# Substitutions in a minibinder against a tetratricopeptide repeat protein

The target was a tetratricopeptide repeat protein from Hyphomicrobiales.

Target sequence: MGIPRERNPGLVAALDLARQALTLDPNDPRVQSTVARMHLAWRNFDLAERHFNLARQMNPNDPTIQIIWAWAQACLGHPELGLPAAEFAKRLNPRHPRWYDDYLARILFLLGRYEEAAGILEQKTSAEPEDHPRDMGWRTAACGHLGRTEEARRCAAWFVQAVGKYWRGDPAAGPREYVDWFVDASCLRRREDEERLRTGLQAAGLPA

Starting binder: MSSILIGPGYITRFTENEEKGKVEFVAIQFDTSPIILFRKIITLEEKEKLKEEIEKNNFTSEELIEFLRKKYPNAAILEF

Co-folded model of the target and the binder:
């Protein structure tokens, strides 16, 4: 956390490996989805969109592809398309892993449905709040928008602690740099979506 | 020189460095969120053993990541 993309050996290696895998097996929808996820992480939104749509077209009934596509649509500025796809993914796999609900909560947040988002994220982050920096960031922002001042400040403190635990960027960094990293690393295409996230964090008492 | 294996829910790569005796090992668990990337610089001797273990054990993606965490507890792990 906190390292610029071009100086992060893991992010460089991940994109390179995903491209190599695509050359070896272009007709595997999970390889297409993986390439798309790497492009999204690099904020290459047009390439990400193309590969996500190919993966979904190749296997529309794979719940993993659907839930990943759902979150991708929200990142690309279409949370209204993401929500039904996330719900469909959960119907396809009723025993789905818990991370489906992390994406669902983020989609609900971007639709302005903050109480639903906070409720889902609370269930995930209550046991080990210092081990879920991204989910705690989204929970903090949701609680901030809801005006739950005491809970929002508690979540903000846990967010700072969780990000600090895994921070590999500038050692002089503080909560402002953690917020800037989190908003950027969420890979949201639209400024208004980044502002929505940042406004919630500010309302929770974090610097922005 | 790279060798790549696409397994069930994971991809691995060994890249031999221009300096002899160094190999970059990368593993991606791609059927989850977050994506987990495991990265370790290893020796050529370690590469041969690790490659053989991965090929023989028929790991699920989760089993592979758990095996790698145990084998290399100080290795770099990145989540997307």
């Amino acid at each position: 956390m906190g390292i610029p993309r071009e100086r992060n050996p893991g992010l460089v290696a991940a994109l390179d490996l995903a491209r190599q895998a695509l050359t070896l097996d272009p007709n595997d929808p999970r390889v297409q989805s993986t390439v798309a996820r790497m492009h999204l992480a690099w904020r290459n939104f047009d390439l990400a969109e193309r590969h996500f749509n190919l993966a979904r077209q190749m296997n529309p009934n794979d719940p993993t592809i659907q839930i990943i596509w759902a979150w991708a649509q929200a990142c690309l500025g279409h949370p209204e398309l993401g929500l039904p796809a996330a719900e469909f993914a959960k119907r396809l796999n009723p025993r789905h892993p818990r991370w489906y609900d992390d994406y669902l909560a983020r989609i609900l947040f971007l639709l302005g449905r903050y109480e639903e988002a906070a409720g889902i994220l609370e269930q995930k982050t209550s046991a080990e709040p210092e081990d879920h920096p991204r989910d705690m960031g989204w929970r903090t922002a949701a609680c901030g928008h809801l005006g739950r001042t005491e809970e929002a400040r508690r979540c903000a403190a846990w967010f700072v602690q969780a990000v600090g635990k895994y921070w590999r960027g500038d050692p002089a960094a503080g909560p402002r740099e953690y917020v800037d990293w989190f908003v950027d690393a969420s890979c949201l295409r639209r400024r208004e979506d980044e502002e929505r996230l940042r406004t919630g964090l500010q309302a929770a008492g974090l610097p922005a | 020189m790279s060798s790549i294996l696409i397994g069930p829910g994971y991809i691995t790569r060994f890249t031999e460095n221009e300096e002899k005796g160094k190999v970059e090992f990368v593993a991606i668990q791609f059927d989850t969120s977050p994506i987990i990337l495991f990265r370790k610089i290893i020796t050529l001797e370690e590469k041969e053993k690790l490659k053989e273990e991965i090929e023989k054990n028929n790991f699920t993606s989760e089993e592979l990541i758990e095996f790698l965490r145990k084998k290399y507890p100080n290795a770099a792990i990145l989540e997307f």

All structures and binding outcomes here were predicted by computer, and none was measured.

## I6->L and L37->D

The mutant carrying I6->L and L37->D ranked far lower than the starting design. Binder I6 had rested against target A21, and binder L37, on strand 4, against target G10 and A14. The mutant could not be placed reliably on the target. Burying an aspartate against such a nonpolar surface was a plausible cause, though neither substitution was tested alone.

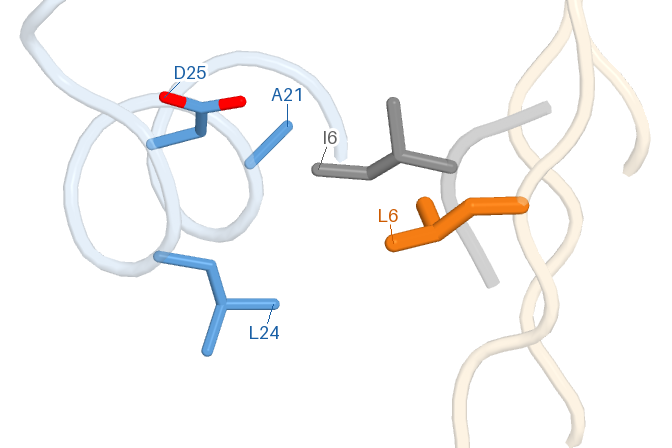
I6->L laid onto the earlier design's pose near target A21, L24 and D25, with the old side chain gray, the new one orange and target residues blue. Throughout, dashed lines are the polar contacts of just the one model drawn; some don't hold up in repeat predictions, and the text doesn't count them.

## F30->L and I35->F

Together, F30->L and I35->F were predicted to be very damaging. In a binder loop, F30 had touched target R30 and T34 and made a backbone hydrogen bond to target R37; leucine kept only T34. On strand 4, phenylalanine at 35 retained target R37 and M38 and added T34. Its bulk may have displaced the neighbouring loop.

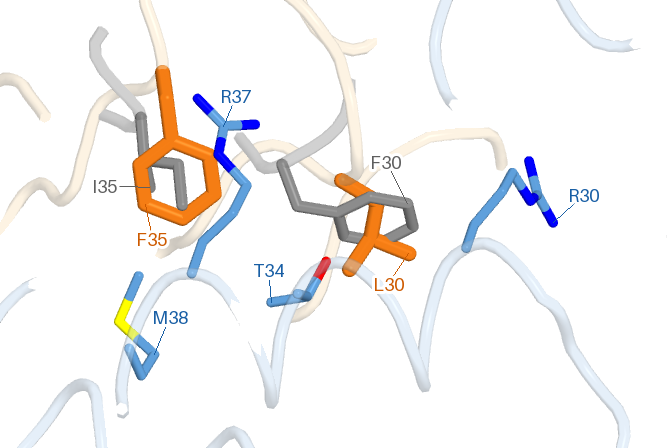
I35->F and F30->L with target R30, T34, R37 and M38.

## S2->N and P34->R

With S2->N and P34->R, the binder ranked far worse. Position 2 only grazed target Q20 in either form. The new loop arginine met target W99 and formed a salt bridge with D102, but lay near the target's positive K124, while binder S33 lost its hydrogen bond to target Y103. Repulsion, or losing proline's rigidity, may have outweighed the gains.

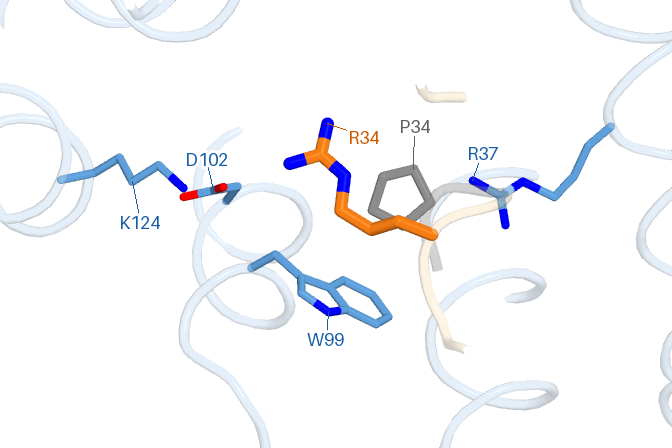
P34->R, with the old binder laid onto the new pose, beside target R37, W99, D102 and K124.

## S2->A and S33->T

The pairing of S2->A with S33->T ranked much lower. Alanine made no lasting target contact. Threonine stayed against target W99 and Y103, but traded the Y103 hydrogen bond for one to R37 and a backbone bond to W99. Contacts shifted elsewhere too, and binder F30 lost its backbone bond to target R37, suggesting that the branched side chain had reseated the loop.

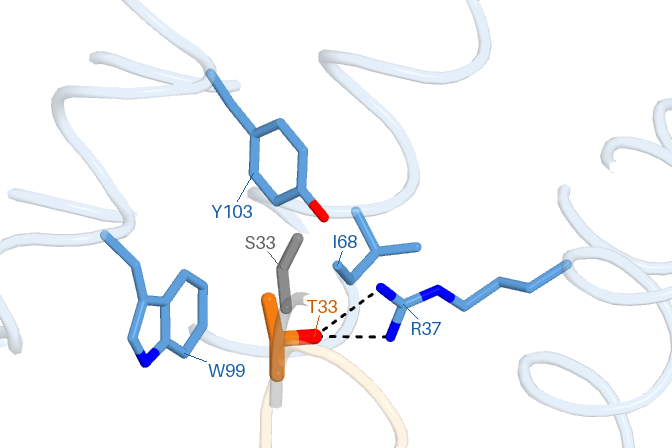
S33->T among target R37, I68, W99 and Y103.

## R13->N and F80->Y

Combining R13->N and F80->Y was predicted to be severely damaging. On strand 2, binder R13 had formed a salt bridge with target D16 and a hydrogen bond to Q20; the short, neutral asparagine kept only the contact with L17. On strand 5, tyrosine at 80 held target L11 but lost A14 and M38. Either loss could have mattered.

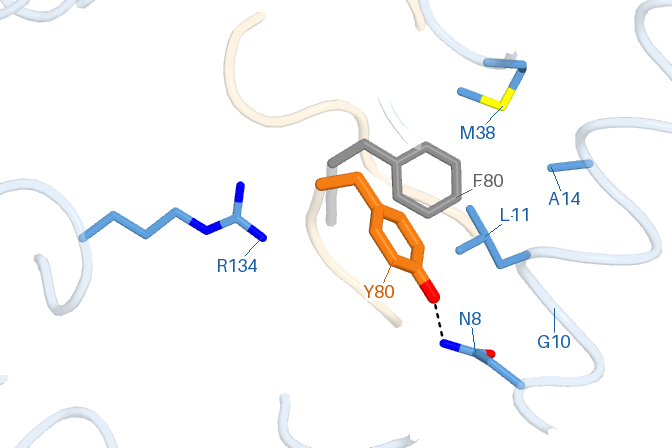
F80->Y with target N8, G10, L11, A14, M38 and R134.

## I6->T and E79->R

The mutant with I6->T and E79->R ranked lower. Threonine, smaller and more polar than isoleucine, gave up strand 1's contact with target A21. Binder E79 had only skimmed target R134, whereas arginine reached target E128 and E130 and paired with D131. Those complementary charges were apparently too little compensation.

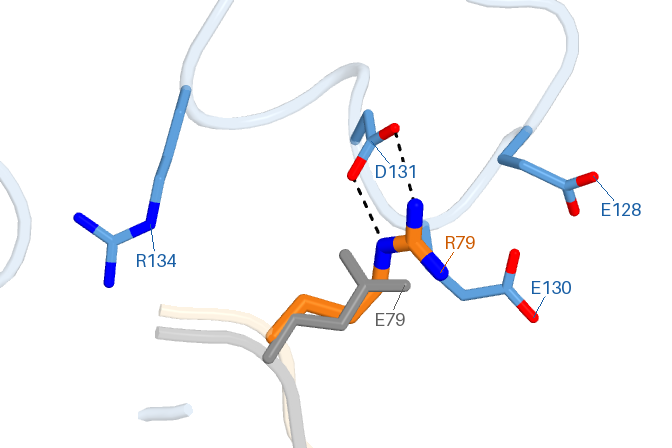
E79->R near target E128, E130, D131 and R134.

## I6->M and L78->Y

Introducing I6->M and L78->Y was predicted to be advantageous, and both were carried forward in the best design so far. Methionine left target A21 and only brushed D25 and V31. On strand 5, tyrosine lay against target P9 and G10, where leucine had met G10 and L11. Binder L37 gained target A13 and binder F80 gained target G10, while binder R39 lost target P9. A flat ring may suit the proline and glycine surface, but its contribution was not isolated.

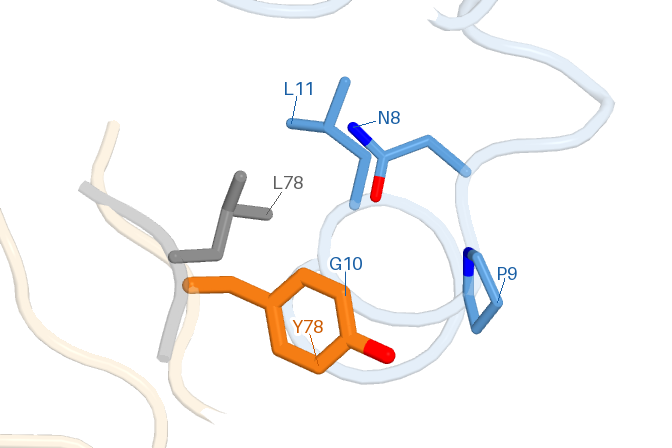
L78->Y beside target N8, P9, G10 and L11.

## F30->T and F80->Y

Adding F30->T and F80->Y gave a mutant that ranked worse than the best design so far. Threonine kept target T34 and the backbone bond to R37 but lost R30. Tyrosine hydrogen-bonded to target N8 and the L11 backbone, yet again left A14 and M38. Its hydroxyl may have drawn the ring away from that nonpolar patch.

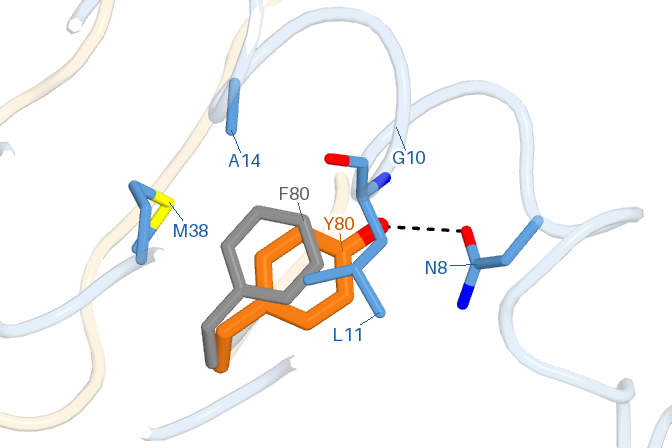
F80->Y with target N8, G10, L11, A14 and M38.

## I4->T and Y78->L

The substitutions I4->T and Y78->L together ranked lower. On strand 1, binder I4 had covered target L17, Q20 and L24; threonine offered just a hydrogen bond to Q20. Leucine at 78 returned to target G10 and L11, and binder R13 and F30 lost hydrogen bonds. Reduced nonpolar coverage was a possible cause.

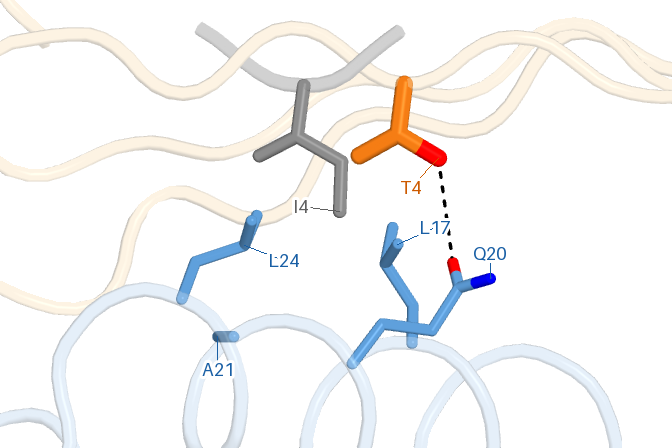
I4->T alongside target L17, Q20, A21 and L24.

## M6->W and T32->V

M6->W with T32->V was predicted to be damaging. Tryptophan settled against target A21 and V31, where methionine had made only glancing contacts, and valine preserved the loop's backbone bond to target R37. The contacts did not explain the decline.

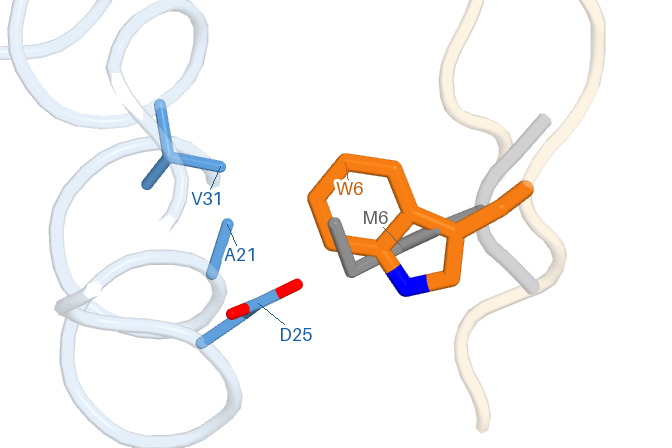
M6->W near target A21, D25 and V31.

## I4->R and F80->H

The binder bearing I4->R and F80->H ranked far worse. No dependable bound arrangement emerged. Binder I4 had lain over target L17, Q20 and L24, and binder F80 over target G10, L11, A14 and M38. Both patches are largely nonpolar, so charged or polar replacements probably suited them poorly.

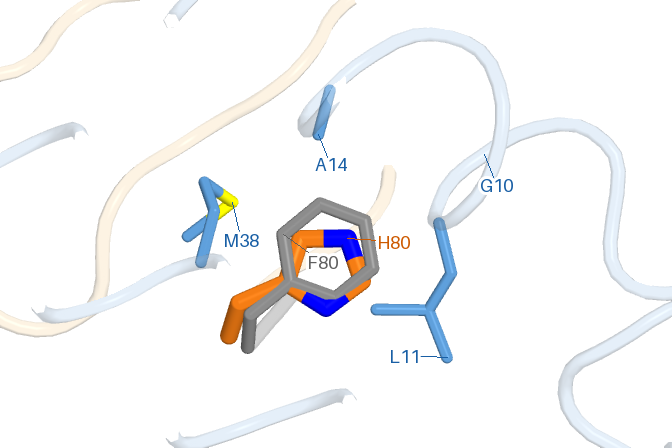
F80->H with target G10, L11, A14 and M38.

## R13->T and I77->S

After R13->T and I77->S, the design ranked lower. Threonine touched target L17 and Q20 but lacked arginine's salt bridge to D16 and hydrogen bond to Q20. Binder position 77 had no persistent target contact before or after. The lost polar bonds offered the simplest explanation, although serine might have affected the binder's own fold.

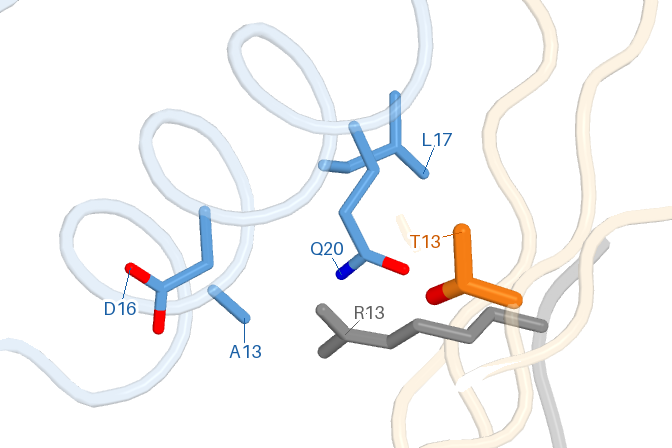
R13->T beside target A13, D16, L17 and Q20.

## R13->K and F30->N

R13->K and F30->N were predicted to be tolerated, ranking about level with the best design so far, and were not kept. Lysine lost the hydrogen bond to target Q20 but preserved the D16 salt bridge, suggesting that charge mattered more. Asparagine left target R30, hydrogen-bonded to T34 and retained the backbone bond to R37.

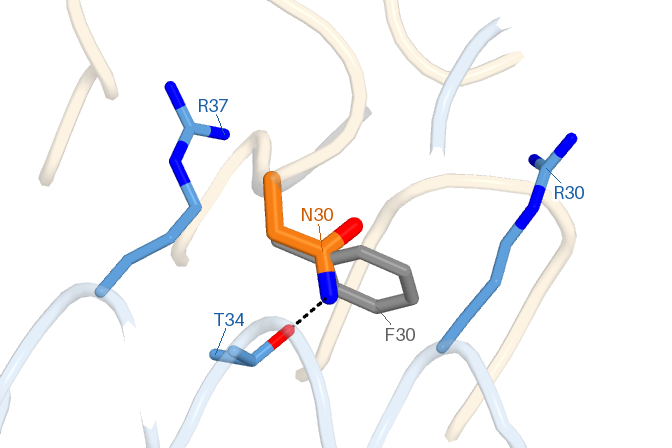
F30->N with target R30, T34 and R37.

## I4->Y and F30->D

The mutant combining I4->Y and F30->D ranked about the same and was not carried forward. Tyrosine covered target L17, Q20 and L24 as isoleucine had, adding a hydrogen bond to Q20. Aspartate, like asparagine, bonded to target T34 and kept the backbone bond to R37, so binder position 30 seemed not to need a ring.

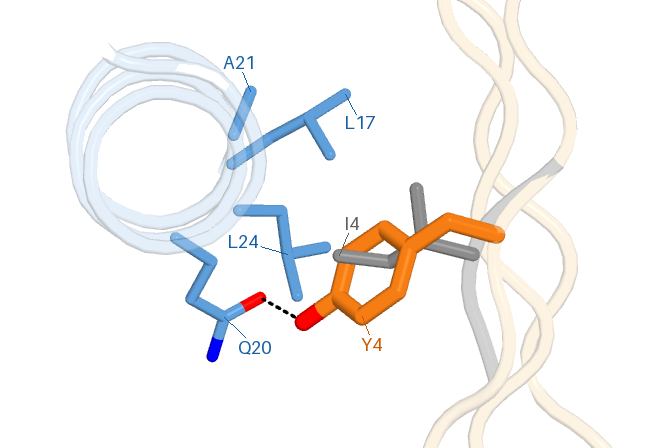
I4->Y alongside target L17, Q20, A21 and L24.

## I11->L and I28->L

With I11->L and I28->L, the mutant ranked higher and became the best design so far. On strand 2, leucine at 11 kept target L17 and added A21. On strand 3, leucine at 28 loosened its hold on target A14 and L17. Binder M6 now engaged target R30 and V31, while binder I35 lost target M38. Changing side-chain shape while staying nonpolar may have let the sheet sit more comfortably.

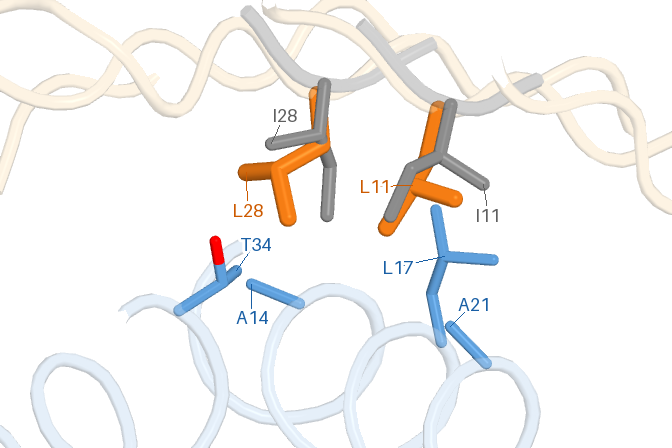
I11->L and I28->L with target A14, L17, A21 and T34.

## S33->D and L37->I

The combination of S33->D and L37->I ranked worse. Aspartate kept serine's contacts and added salt bridges to target R106 and R134, but approached the target's negative D135. Isoleucine exchanged target A13 for G10, and binder F80 slipped from target G10 and A14 toward A41. Repulsion or that slippage may have outweighed the new bridges.

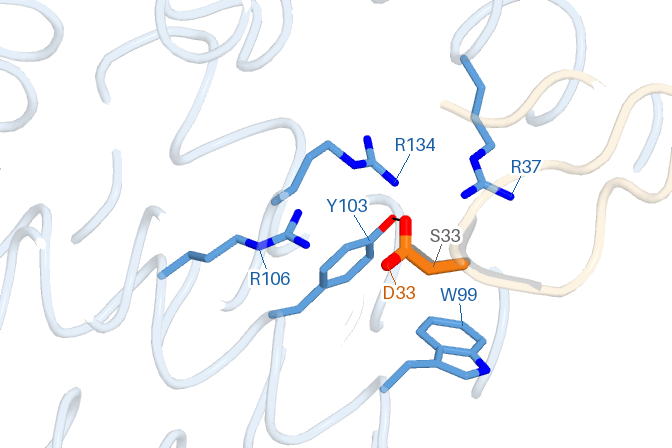
S33->D among target R37, W99, Y103, R106 and R134.

## R13->T and E79->A

R13->T paired with E79->A was predicted to be strongly damaging. Threonine again forfeited the bonds to target D16 and Q20, and binder F80 lost target M38. Alanine, like glutamate, scarcely reached target R134. The missing salt bridge probably contributed, though the two substitutions could not be separated.

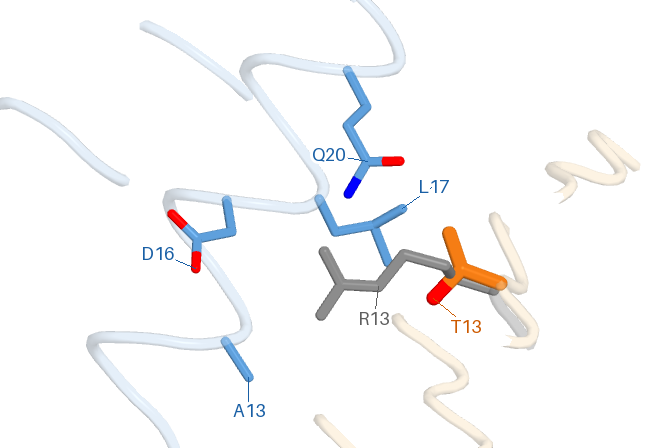
R13->T near target A13, D16, L17 and Q20.

## The final design and what the target wants

The best design overall carried I6->M, I11->L, I28->L and L78->Y. It ranked far higher than the start, and its interface was predicted with confidence.

Final binder: MSSILMGPGYLTRFTENEEKGKVEFVALQFDTSPIILFRKIITLEEKEKLKEEIEKNNFTSEELIEFLRKKYPNAAIYEF

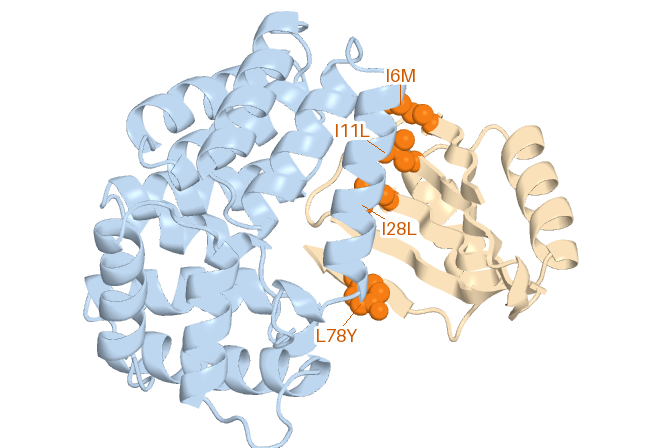
The whole final complex, with the target pale blue, the binder pale orange and side chains that differ from the start as orange spheres.

Because substitutions came in pairs, preferences at single positions remain inferences. The predictions favored a largely nonpolar sheet against the target's helices: isoleucine or tyrosine at binder position 4 over target L17 and L24, methionine at 6, and leucines at 11, 28 and 37. They also favored tyrosine at 78 against target P9 and G10, and phenylalanine at 80 reaching target A14 and M38.

Among polar contacts, they favored a long, positive side chain at binder position 13 for target D16, serine at 33 for target Y103, and backbone bonds from 30 and 32 to target R37. Binder position 30 accepted phenylalanine, asparagine or aspartate.

The predictions disfavored mutants with short, neutral residues at 13, threonine or arginine at 4, aspartate at 37, or more polar rings at 80. New salt bridges from 33, 34 or 79 also came only in mutants that ranked lower, so such additions seemed less valuable than preserving the existing fit.